# Designing an antibody Fv against peroxisomal protein 2

Target, peroxisomal protein 2 from Schizosaccharomyces pombe: MTHNTMLQRFNGLLEPTHLYIVSVVAYSACNRPDKISGIAKEAMEHVGPSIYPKLREALVKSSPLVGFPRTINSLREMTTNIPPPFPDEFARAADADIDTGKRGKIYFEKTYGKVTQRVLRSMQSSSLDLANIALDYAYGKVLSFNEVVSPLETSLMIIAALVPQDVNPQLRGHLKGALNHGATKEQVMSARNIALEISKECGIQFKGDIETL

Starting heavy and light chains, each numbered sequentially: VH: EVQLVQSGAEVKKPGSSVKVSCKASGGTFSSYAISWVRQAPGQGLEWMGVIIPIFGTANYAQKFQGRVTITADESTSTAYMELSSLRSEDTAVYYCAREGYSSGWYFDYWGQGTLVTVSS VL: NFMLTQPHSVSESPGKTVTISCTRSSGSIDSNYVQWYQQRPGSAPTTVIYEDNQRPSGVPDRFSGSIDSSSNSASLTISGLKTEDEADYYCQSYDSSNYHVVFGGGTKLTVL

A model of the two together, with the target as the first chain:
């Protein structure tokens, strides 16, 4: 049985690197770690082995959105079936010397723009600790580190992580936030549409229409 | 450090074949793309094909399809290129090259080259 | 299949700036990254630009790469030319539809 490649299936919607980042994160969010190694293999064949550390970092960066259990299983599938072409290393080693909390705040503010305080206050009204964890951990240590996966690529990855979870309020913010990080409207809608198609394949049931720009 | 060391120069007669080896050290051999690129005297670089050893299959440039076979032996970290039905126009320096650390197919490590001379 | 077309030769004086073009015949230059290699006589090529405009460690910042989508081309620019820059230069891209590496024809740079 011949399967269409991700590149053939979603031809022209995103450049190959972005397509593979969106694809692995979407399948991870759908709890389909069994799909990850096939996509990573295809990515290495089309882009080359250098995409492997990008896919690994994209999965790591997705962990505050997807959750550690699904992220752990997805990373295990990739590394078990495809030996890393380069030694692994602590990508964030230099972060020990900088104020990641400040970096995260700047990144959060760029994402949300004029609605930053509204989003922050909404989280604080539910839990002060959650708001701090989101700023210090999710944004500070994870999402605002952009040495391997760029701010644009991170925004597309976030969209891919959120679509399968059926969370329109958060998705709406990140669709617009991707534009603020340099994505085009076409790139944003492509990432959303690819993730939606993957979600349907994986049997995800949605309560209503998934947000658009 | 990554190094690619190729087999020595060869003189061949038309109609024969040649098999050039490329031994890699450093890095994880099975996951790296190894390409073969040739350069005829006074001419440019010409891509012949590629293998990623873990996947076991090679892709060949259309010009060489049917005459070139690219293989890899993971146990010795060695890639091979065999070109058959040699002609005088196949006289060239044959390079192996490895894809680098960044995205895209770029070659950051090159073997020293192997001169293959095809003459009567 | 697409081709990458380079000028056969370019020349310029030491200290000046030269630009070498690389034009893609079909499909968009933006579809895949462009690399640039330097090759001195008797030596294997070495990378001077990868991913359109990035320099490997050890390559001087007087080497730069750029993309011009409107002319469907990439360019290598070498400023502050030195006699050691005299070499052949090749652009290279990838045809992801056919899984082929494509090299330009090469440009001989002469530093007079």
């Amino acid at each position: 049985m011949t399967h269409n490649t991700m590149l053939q299936r979603f031809n022209g919607l995103l450049e190959p690197t972005h397509l593979y980042i969106v694809s692995v994160v979407a399948y991870s969010a759908c709890n389909r770690p069994d799909k990850i190694s096939g996509i990573a293999k295809e990515a290495m064949e089309h882009v080359g082995p250098s995409i492997y550390p990008k896919l690994r970092e994209a999965l790591v960066k997705s962990s505050p959105l997807v959750g550690f259990p699904r992220t752990i299983n997805s990373l295990r599938e990739m590394t078990t079936n495809i030996p890393p072409p380069f030694p692994d290393e602590f990508a964030r080693a230099a972060d020990a010397d900088i104020d990641t909390g400040k970096r995260g705040k700047i990144y959060f503010e760029k994402t949300y723009g004029k609605v930053t305080q509204r989003v922050l206050r909404s989280m604080q009204s539910s839990s002060l600790d959650l708001a701090n964890i989101a700023l210090d951990y999710a944004y500070g240590k994870v999402l605002s580190f952009n040495e391997v996966v760029s701010p644009l690529e991170t925004s597309l990855m976030i969209i891919a992580a959120l679509v399968p979870q059926d969370v329109n309020p958060q998705l709406r913010g990140h669709l617009k936030g991707a534009l603020n990080h340099g994505a085009t409207k076409e790139q944003v809608m492509s990432a959303r549409n690819i993730a939606l198609e993957i979600s349907k394949e994986c049997g995800i049931q949605f309560k209503g229409d998934i947000e658009t720009l | 450090e990554v190094q690619l060391v190729q087999s020595g120069a060869e003189v061949k007669k038309p109609g024969s074949s040649v098999k050039v080896s490329c031994k890699a050290s450093g890095g994880t051999f099975s996951s790296y793309a190894i390409s073969w690129v040739r350069q005829a005297p006074g001419q440019g670089l010409e891509w012949m094909g590629v293998i990623i050893p873990i996947f076991g299959t090679a892709n060949y440039a259309q010009k060489f399809q049917g005459r070139v076979t690219i293989t890899a032996d993971e146990s010795t970290s060695t890639a091979y290129m065999e070109l058959s039905s040699l002609r005088s126009e196949d006289t060239a320096v044959y390079y192996c090259a490895r894809e680098g650390y960044s995205s895209g197919w770029y070659f950051d490590y090159w073997g020293q080259g192997t001169l293959v001379t095809v003459s009567s | 299949n697409f081709m990458l077309t380079q000028p056969h030769s370019v020349s310029e004086s030491p200290g000046k700036t030269v630009t070498i073009s690389c034009t893609r015949s079909s499909g968009s230059i933006d579809s895949n990254y462009v690399q640039w290699y330097q090759q001195r006589p008797g030596s294997a090529p070495t990378t001077v630009i990868y991913e359109d405009n990035q320099r490997p460690s050890g390559v001087p910042d007087r080497f730069s790469g750029s993309i011009d989508s409107s002319s469907n081309s990439a360019s290598l620019t070498i400023s502050g030319l030195k006699t050691e820059d005299e070499a052949d230069y090749y652009c290279q891209s990838y045809d992801s539809s056919n899984y082929h590496v494509v090299f330009g024809g090469g440009t001989k740079l002469t530093v007079l």

All structures and binding changes here are computational predictions, not experimental observations.

## The heavy CDR3 loop and surrounding loops

Problem 1. The starting antibody has no reliable pose, so its contacts are unknown. What does heavy E99D+Y101W+S102F+Y106A do?

Solution. It ranks far better and becomes the parent sequence. Heavy D99 forms a salt bridge with target R118, and heavy W101 lies against that arginine. Heavy F102 meets target V119 and P169, while heavy A106 makes no lasting contact. Charge pairing and nonpolar packing probably help, but no substitution can be credited individually.

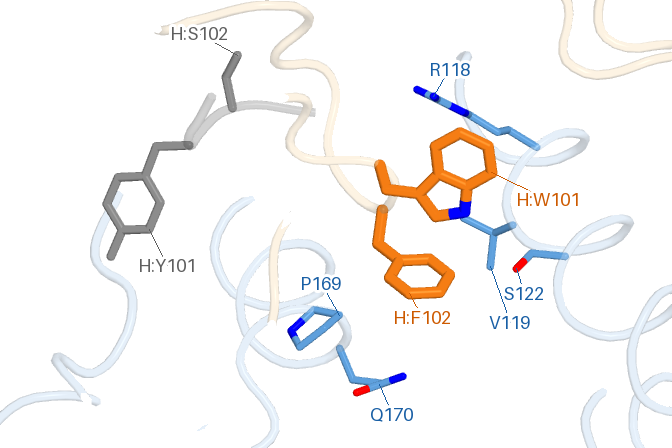
Heavy S102F+Y101W near target R118, V119 and P169, with the old binder overlaid on the new pose (old side chains gray, new orange, target blue). Here and below, any dashes link polar atoms that lie close in one sampled model; the description keeps to bonds found in a majority of the models.

Problem 2. Heavy G104 grazes target V115, light D30 grazes target K114, and light V101 has no consistent contact. How does heavy G104E with light D30A+V101W fare?

Solution. It probably ranks worse, so the parent sequence stays. There is no dependable pose to show why.

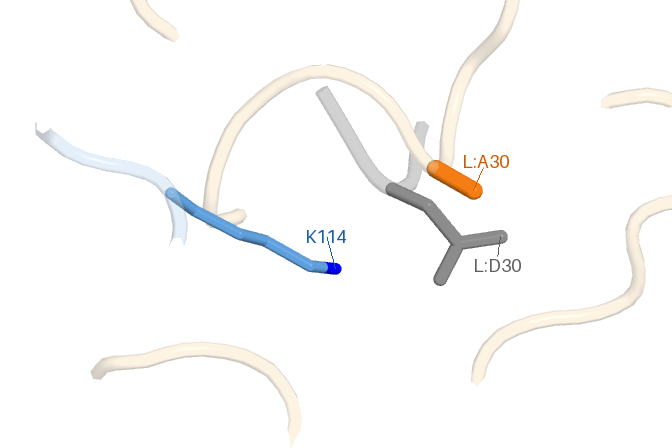
Light D30A beside target K114.

Problem 3. Heavy S103 rests against target R172, and light D30 brushes target K114. What follows from heavy S103G with light D30A?

Solution. Predicted binding is far weaker, and both are dropped. The model cannot place this variant reliably, leaving the cause open.

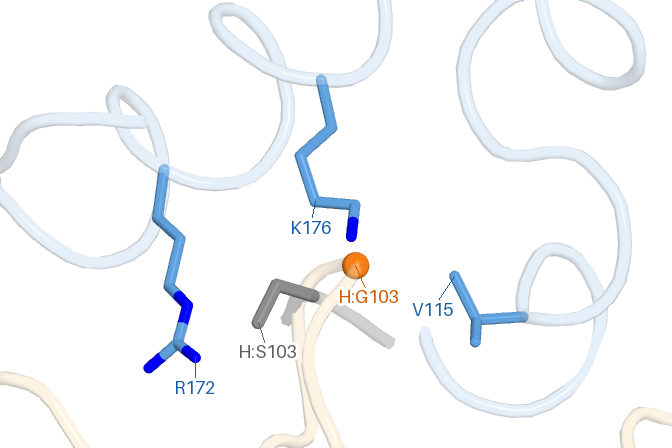
Heavy S103G near target V115, R172 and K176.

Problem 4. Heavy T28 lightly touches target N168, G208 and D209, while heavy G104 grazes target V115. How does heavy T28R+G104Y compare?

Solution. It ranks far worse and is discarded. Larger side chains might crowd the interface, but no trustworthy pose confirms this.

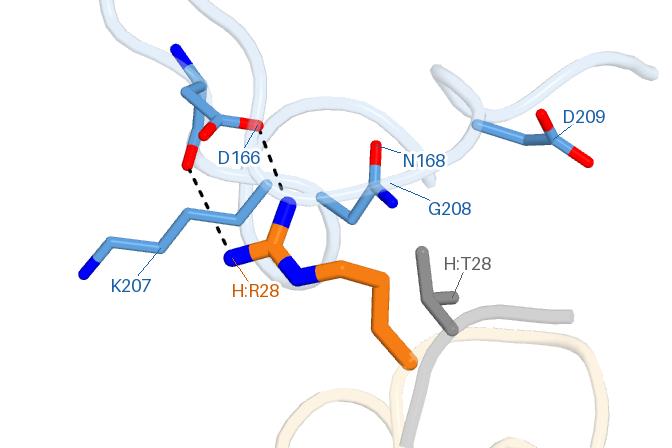
Heavy T28R near target N168, G208 and D209.

Problem 5. Heavy W101 lies against target R118. What happens with heavy W101Y alone?

Solution. This is probably a poorer predicted binder, so tryptophan stays. The pose is too uncertain to show what the smaller ring does.

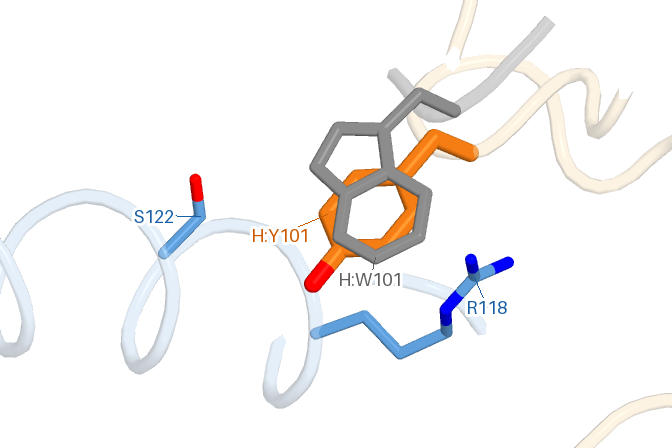
Heavy W101Y beside target R118 and S122.

Problem 6. Heavy W101 contacts target R118, and light S96 hydrogen-bonds through its backbone to target R121. What about heavy W101M with light S96D?

Solution. The variant is less likely to bind, by the model, and is set aside. No clear pose emerges. Losing an aromatic face against arginine may matter, but either substitution could be responsible.

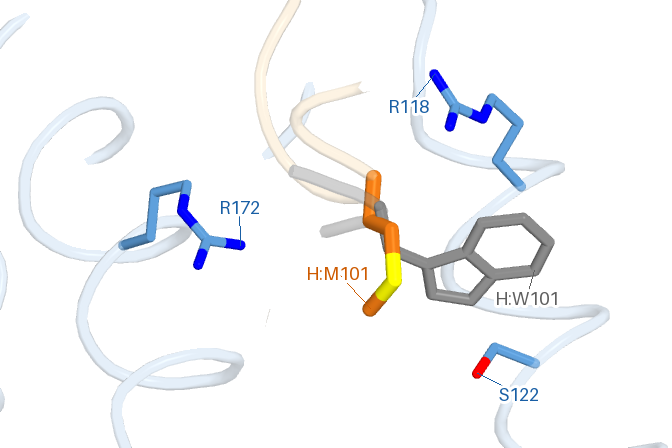
Heavy W101M near target R118, S122 and R172.

Problem 7. Heavy S103 rests against target R172, heavy W105 has no stable contact, and light S31 skims target K114. How does heavy S103G+W105D with light S31D rank?

Solution. It ranks better and becomes the parent sequence. Heavy D105 forms a salt bridge with target R118, heavy G103 grazes target R172 and K176, and light D31 still only skims target K114. Heavy T28 and W101 gain hydrogen bonds to target E211 and R118, respectively. The added charge pair plausibly helps. Heavy S103G, also present in trial 3, is evidently acceptable in this combination.

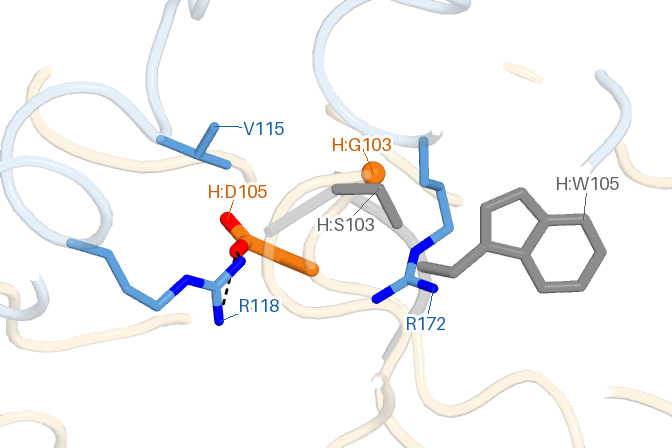
Heavy S103G+W105D near target V115, R118 and R172.

Problem 8. Heavy T28 now sits against target D209 and hydrogen-bonds to target E211, while heavy G104 brushes target V115 and R118. What does heavy T28R+G104E do?

Solution. It gives a far poorer predicted binder and is not kept. The new charges look complementary to nearby target residues, yet no reliable pose results. Small side chains may fit better at one or both positions.

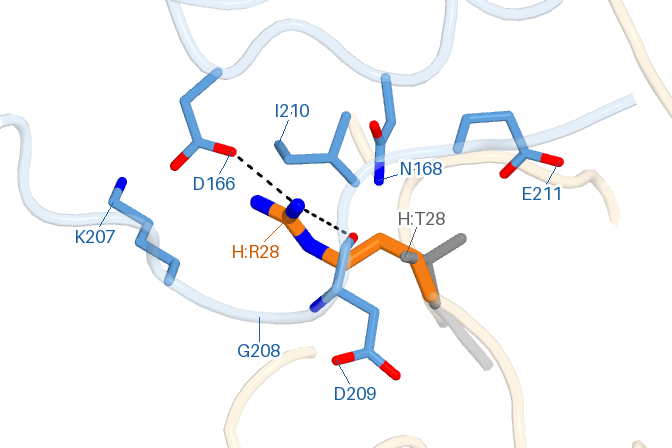
Heavy T28R near target D166, D209 and E211.

## The light chain beside target K114 and R118

Problem 9. Light N32 grazes target K114, and light Y94 leans on target R118. What is the effect of light N32D+Y94E?

Solution. Predicted binding is far stronger, and both enter the parent sequence. Light E94 forms a salt bridge with target R118, while light D32 still only grazes target K114. Heavy W101 gains a hydrogen bond to target S122, and heavy T28 switches its hydrogen bonding from target E211 to N168 and the D209 backbone. Acidic side chains probably suit this basic patch, though the trial does not separate their contributions.

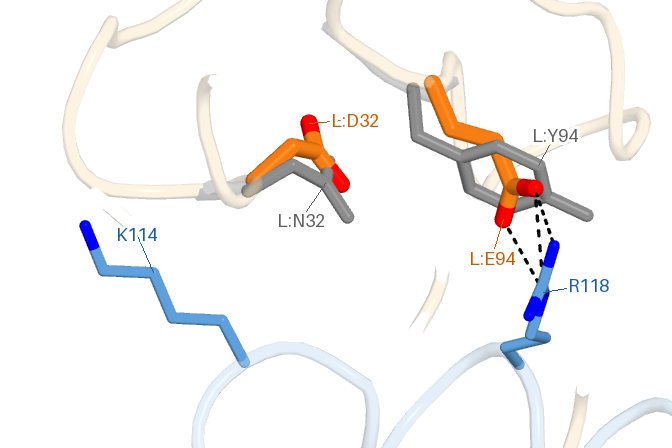
Light N32D+Y94E near target K114 and R118.

Problem 10. Light Y33, in CDR1, lies against target K114 and V115. How does light Y33M fare?

Solution. It ranks far worse, so tyrosine stays. Light M33 keeps the contact with target K114 but loses V115, and heavy CDR1 hydrogen bonds rearrange. The broad ring probably covers this surface better than flexible methionine.

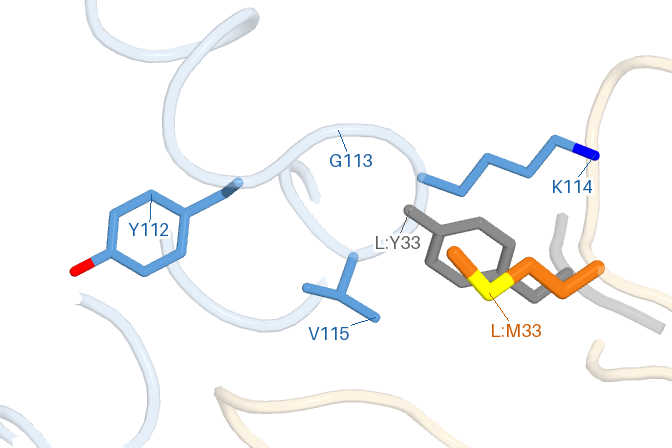
Light Y33M beside target K114 and V115.

Problem 11. The backbone of light D30 now hydrogen-bonds to target K114, while light V101 still lacks a regular contact. What does light D30A+V101W do?

Solution. By the model, this variant is far less likely to bind, and it is dropped. Light A30 keeps the backbone bond, and light W101 just reaches target R118. Heavy R98 comes close to the likewise positive target R172, although heavy D105 gains a salt bridge there. Lost negative charge or added bulk could explain the decline.

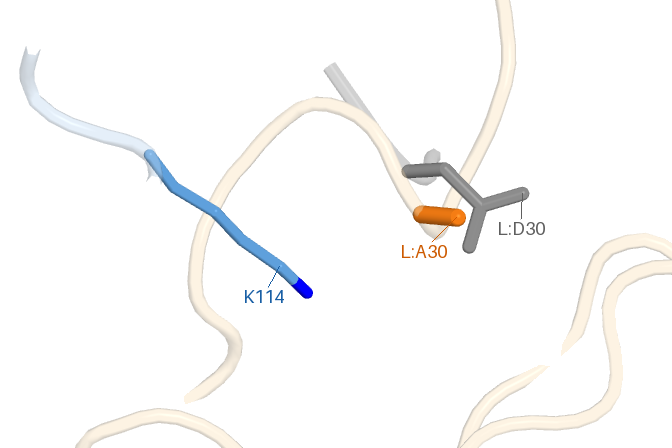
Light D30A beside target K114.

## The heavy chain around target S122 and P169

Problem 12. Heavy F102 nestles against target V119, S122, P169 and Q170, and the heavy G104 backbone hydrogen-bonds to target R118. How does heavy F102W+G104Y compare?

Solution. Predicted binding is weaker, so the parent sequence stands. Heavy W102 hydrogen-bonds to target Y112 and reaches M123, while heavy Y104 keeps its backbone bond and meets target R172. However, heavy S31 and I54 lose their packing against target N168 and P169, respectively. The extra bulk may gain contacts at its neighbours' expense.

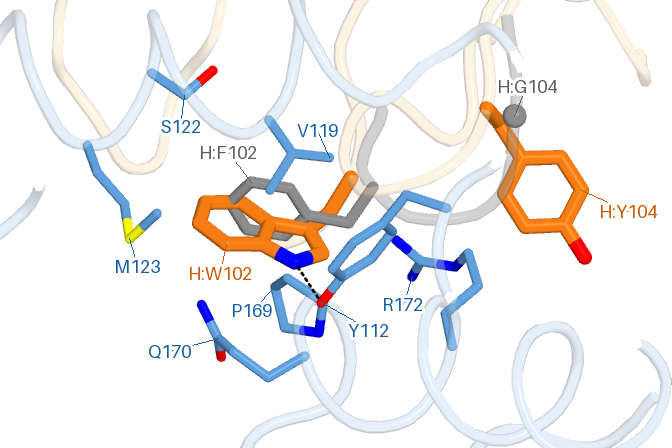
Heavy F102W+G104Y near target Y112, M123, P169 and R172.

Problem 13. Heavy W101 now lies along target R118, bonds to it through the backbone, and hydrogen-bonds to target S122. What does heavy W101Y do in this setting?

Solution. It ranks about the same, and tryptophan is retained. Tyrosine preserves all these interactions, although some contacts shift elsewhere. Given trial 5, tolerance for the smaller ring may depend on the surrounding interface.

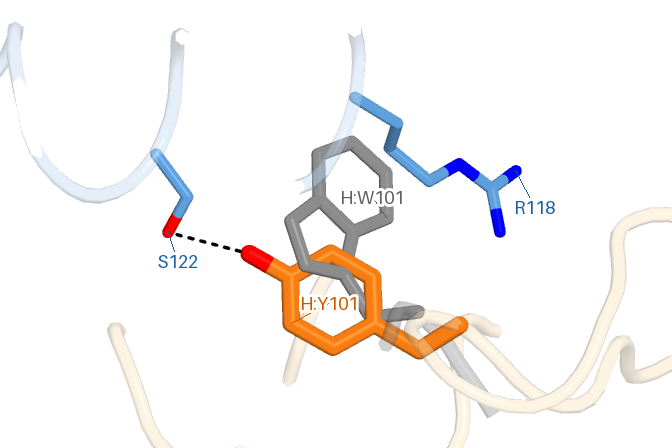
Heavy W101Y beside target R118 and S122.

Problem 14. Heavy S31, in CDR1, touches target N168 and P169 and hydrogen-bonds to target R172 through both backbone and side chain. What follows from heavy S31D?

Solution. Predicted binding is essentially unchanged, and serine stays. Heavy D31 keeps the packing and backbone bond, but its side chain bonds to target N168 instead. Heavy T28 loses its hydrogen bonds to target N168 and D209, so gains and losses may cancel.

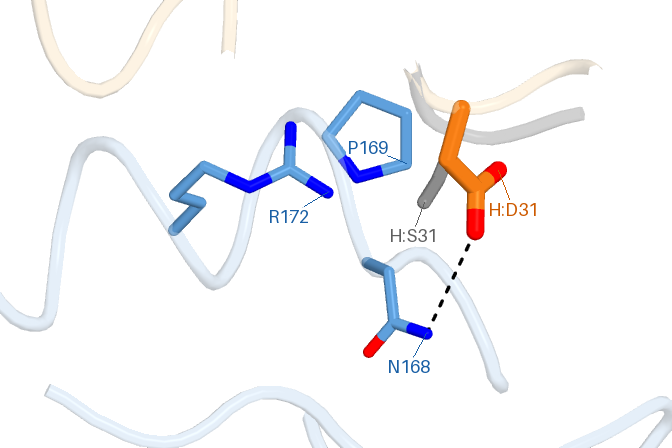
Heavy S31D near target N168, P169 and R172.

## The whole interface

The best design overall comes from trial 9: VH: EVQLVQSGAEVKKPGSSVKVSCKASGGTFSSYAISWVRQAPGQGLEWMGVIIPIFGTANYAQKFQGRVTITADESTSTAYMELSSLRSEDTAVYYCARDGWFGGDAFDYWGQGTLVTVSS VL: NFMLTQPHSVSESPGKTVTISCTRSSGSIDDDYVQWYQQRPGSAPTTVIYEDNQRPSGVPDRFSGSIDSSSNSASLTISGLKTEDEADYYCQSEDSSNYHVVFGGGTKLTVL

It carries heavy E99D+Y101W+S102F+S103G+W105D+Y106A and light S31D+N32D+Y94E. It ranks far better than the start, with moderate confidence in its predicted interface.

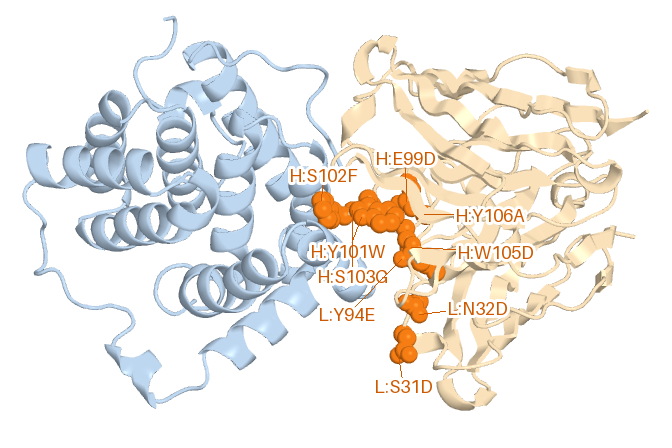
The final complex, with the target pale blue, the binder pale orange and side chains that differ from the start as orange spheres.

The predictions favor acidic side chains facing the target's basic patch. Heavy D99 and light E94 pair with target R118, light D52 with target K114, and light E51 with target K176. Heavy D105, initially paired with target R118, ends up against target V115.

They also favor aromatic packing: tyrosine at light 33 over target K114 and V115, tryptophan at heavy 101 along target R118 (or tyrosine, in the final setting), and phenylalanine at heavy 102 against target V119 and P169. Small polar residues at heavy 28 and 31 supply hydrogen bonds around target N168 and R172, while glycines at heavy 100, 103 and 104 bond through their backbones.

The clearest substitution to avoid is light Y33M. Heavy T28R, W101M, F102W, G104E and G104Y, and light D30A, S96D and V101W, appear only in combinations that rank worse or probably worse, so they merit caution without individual blame.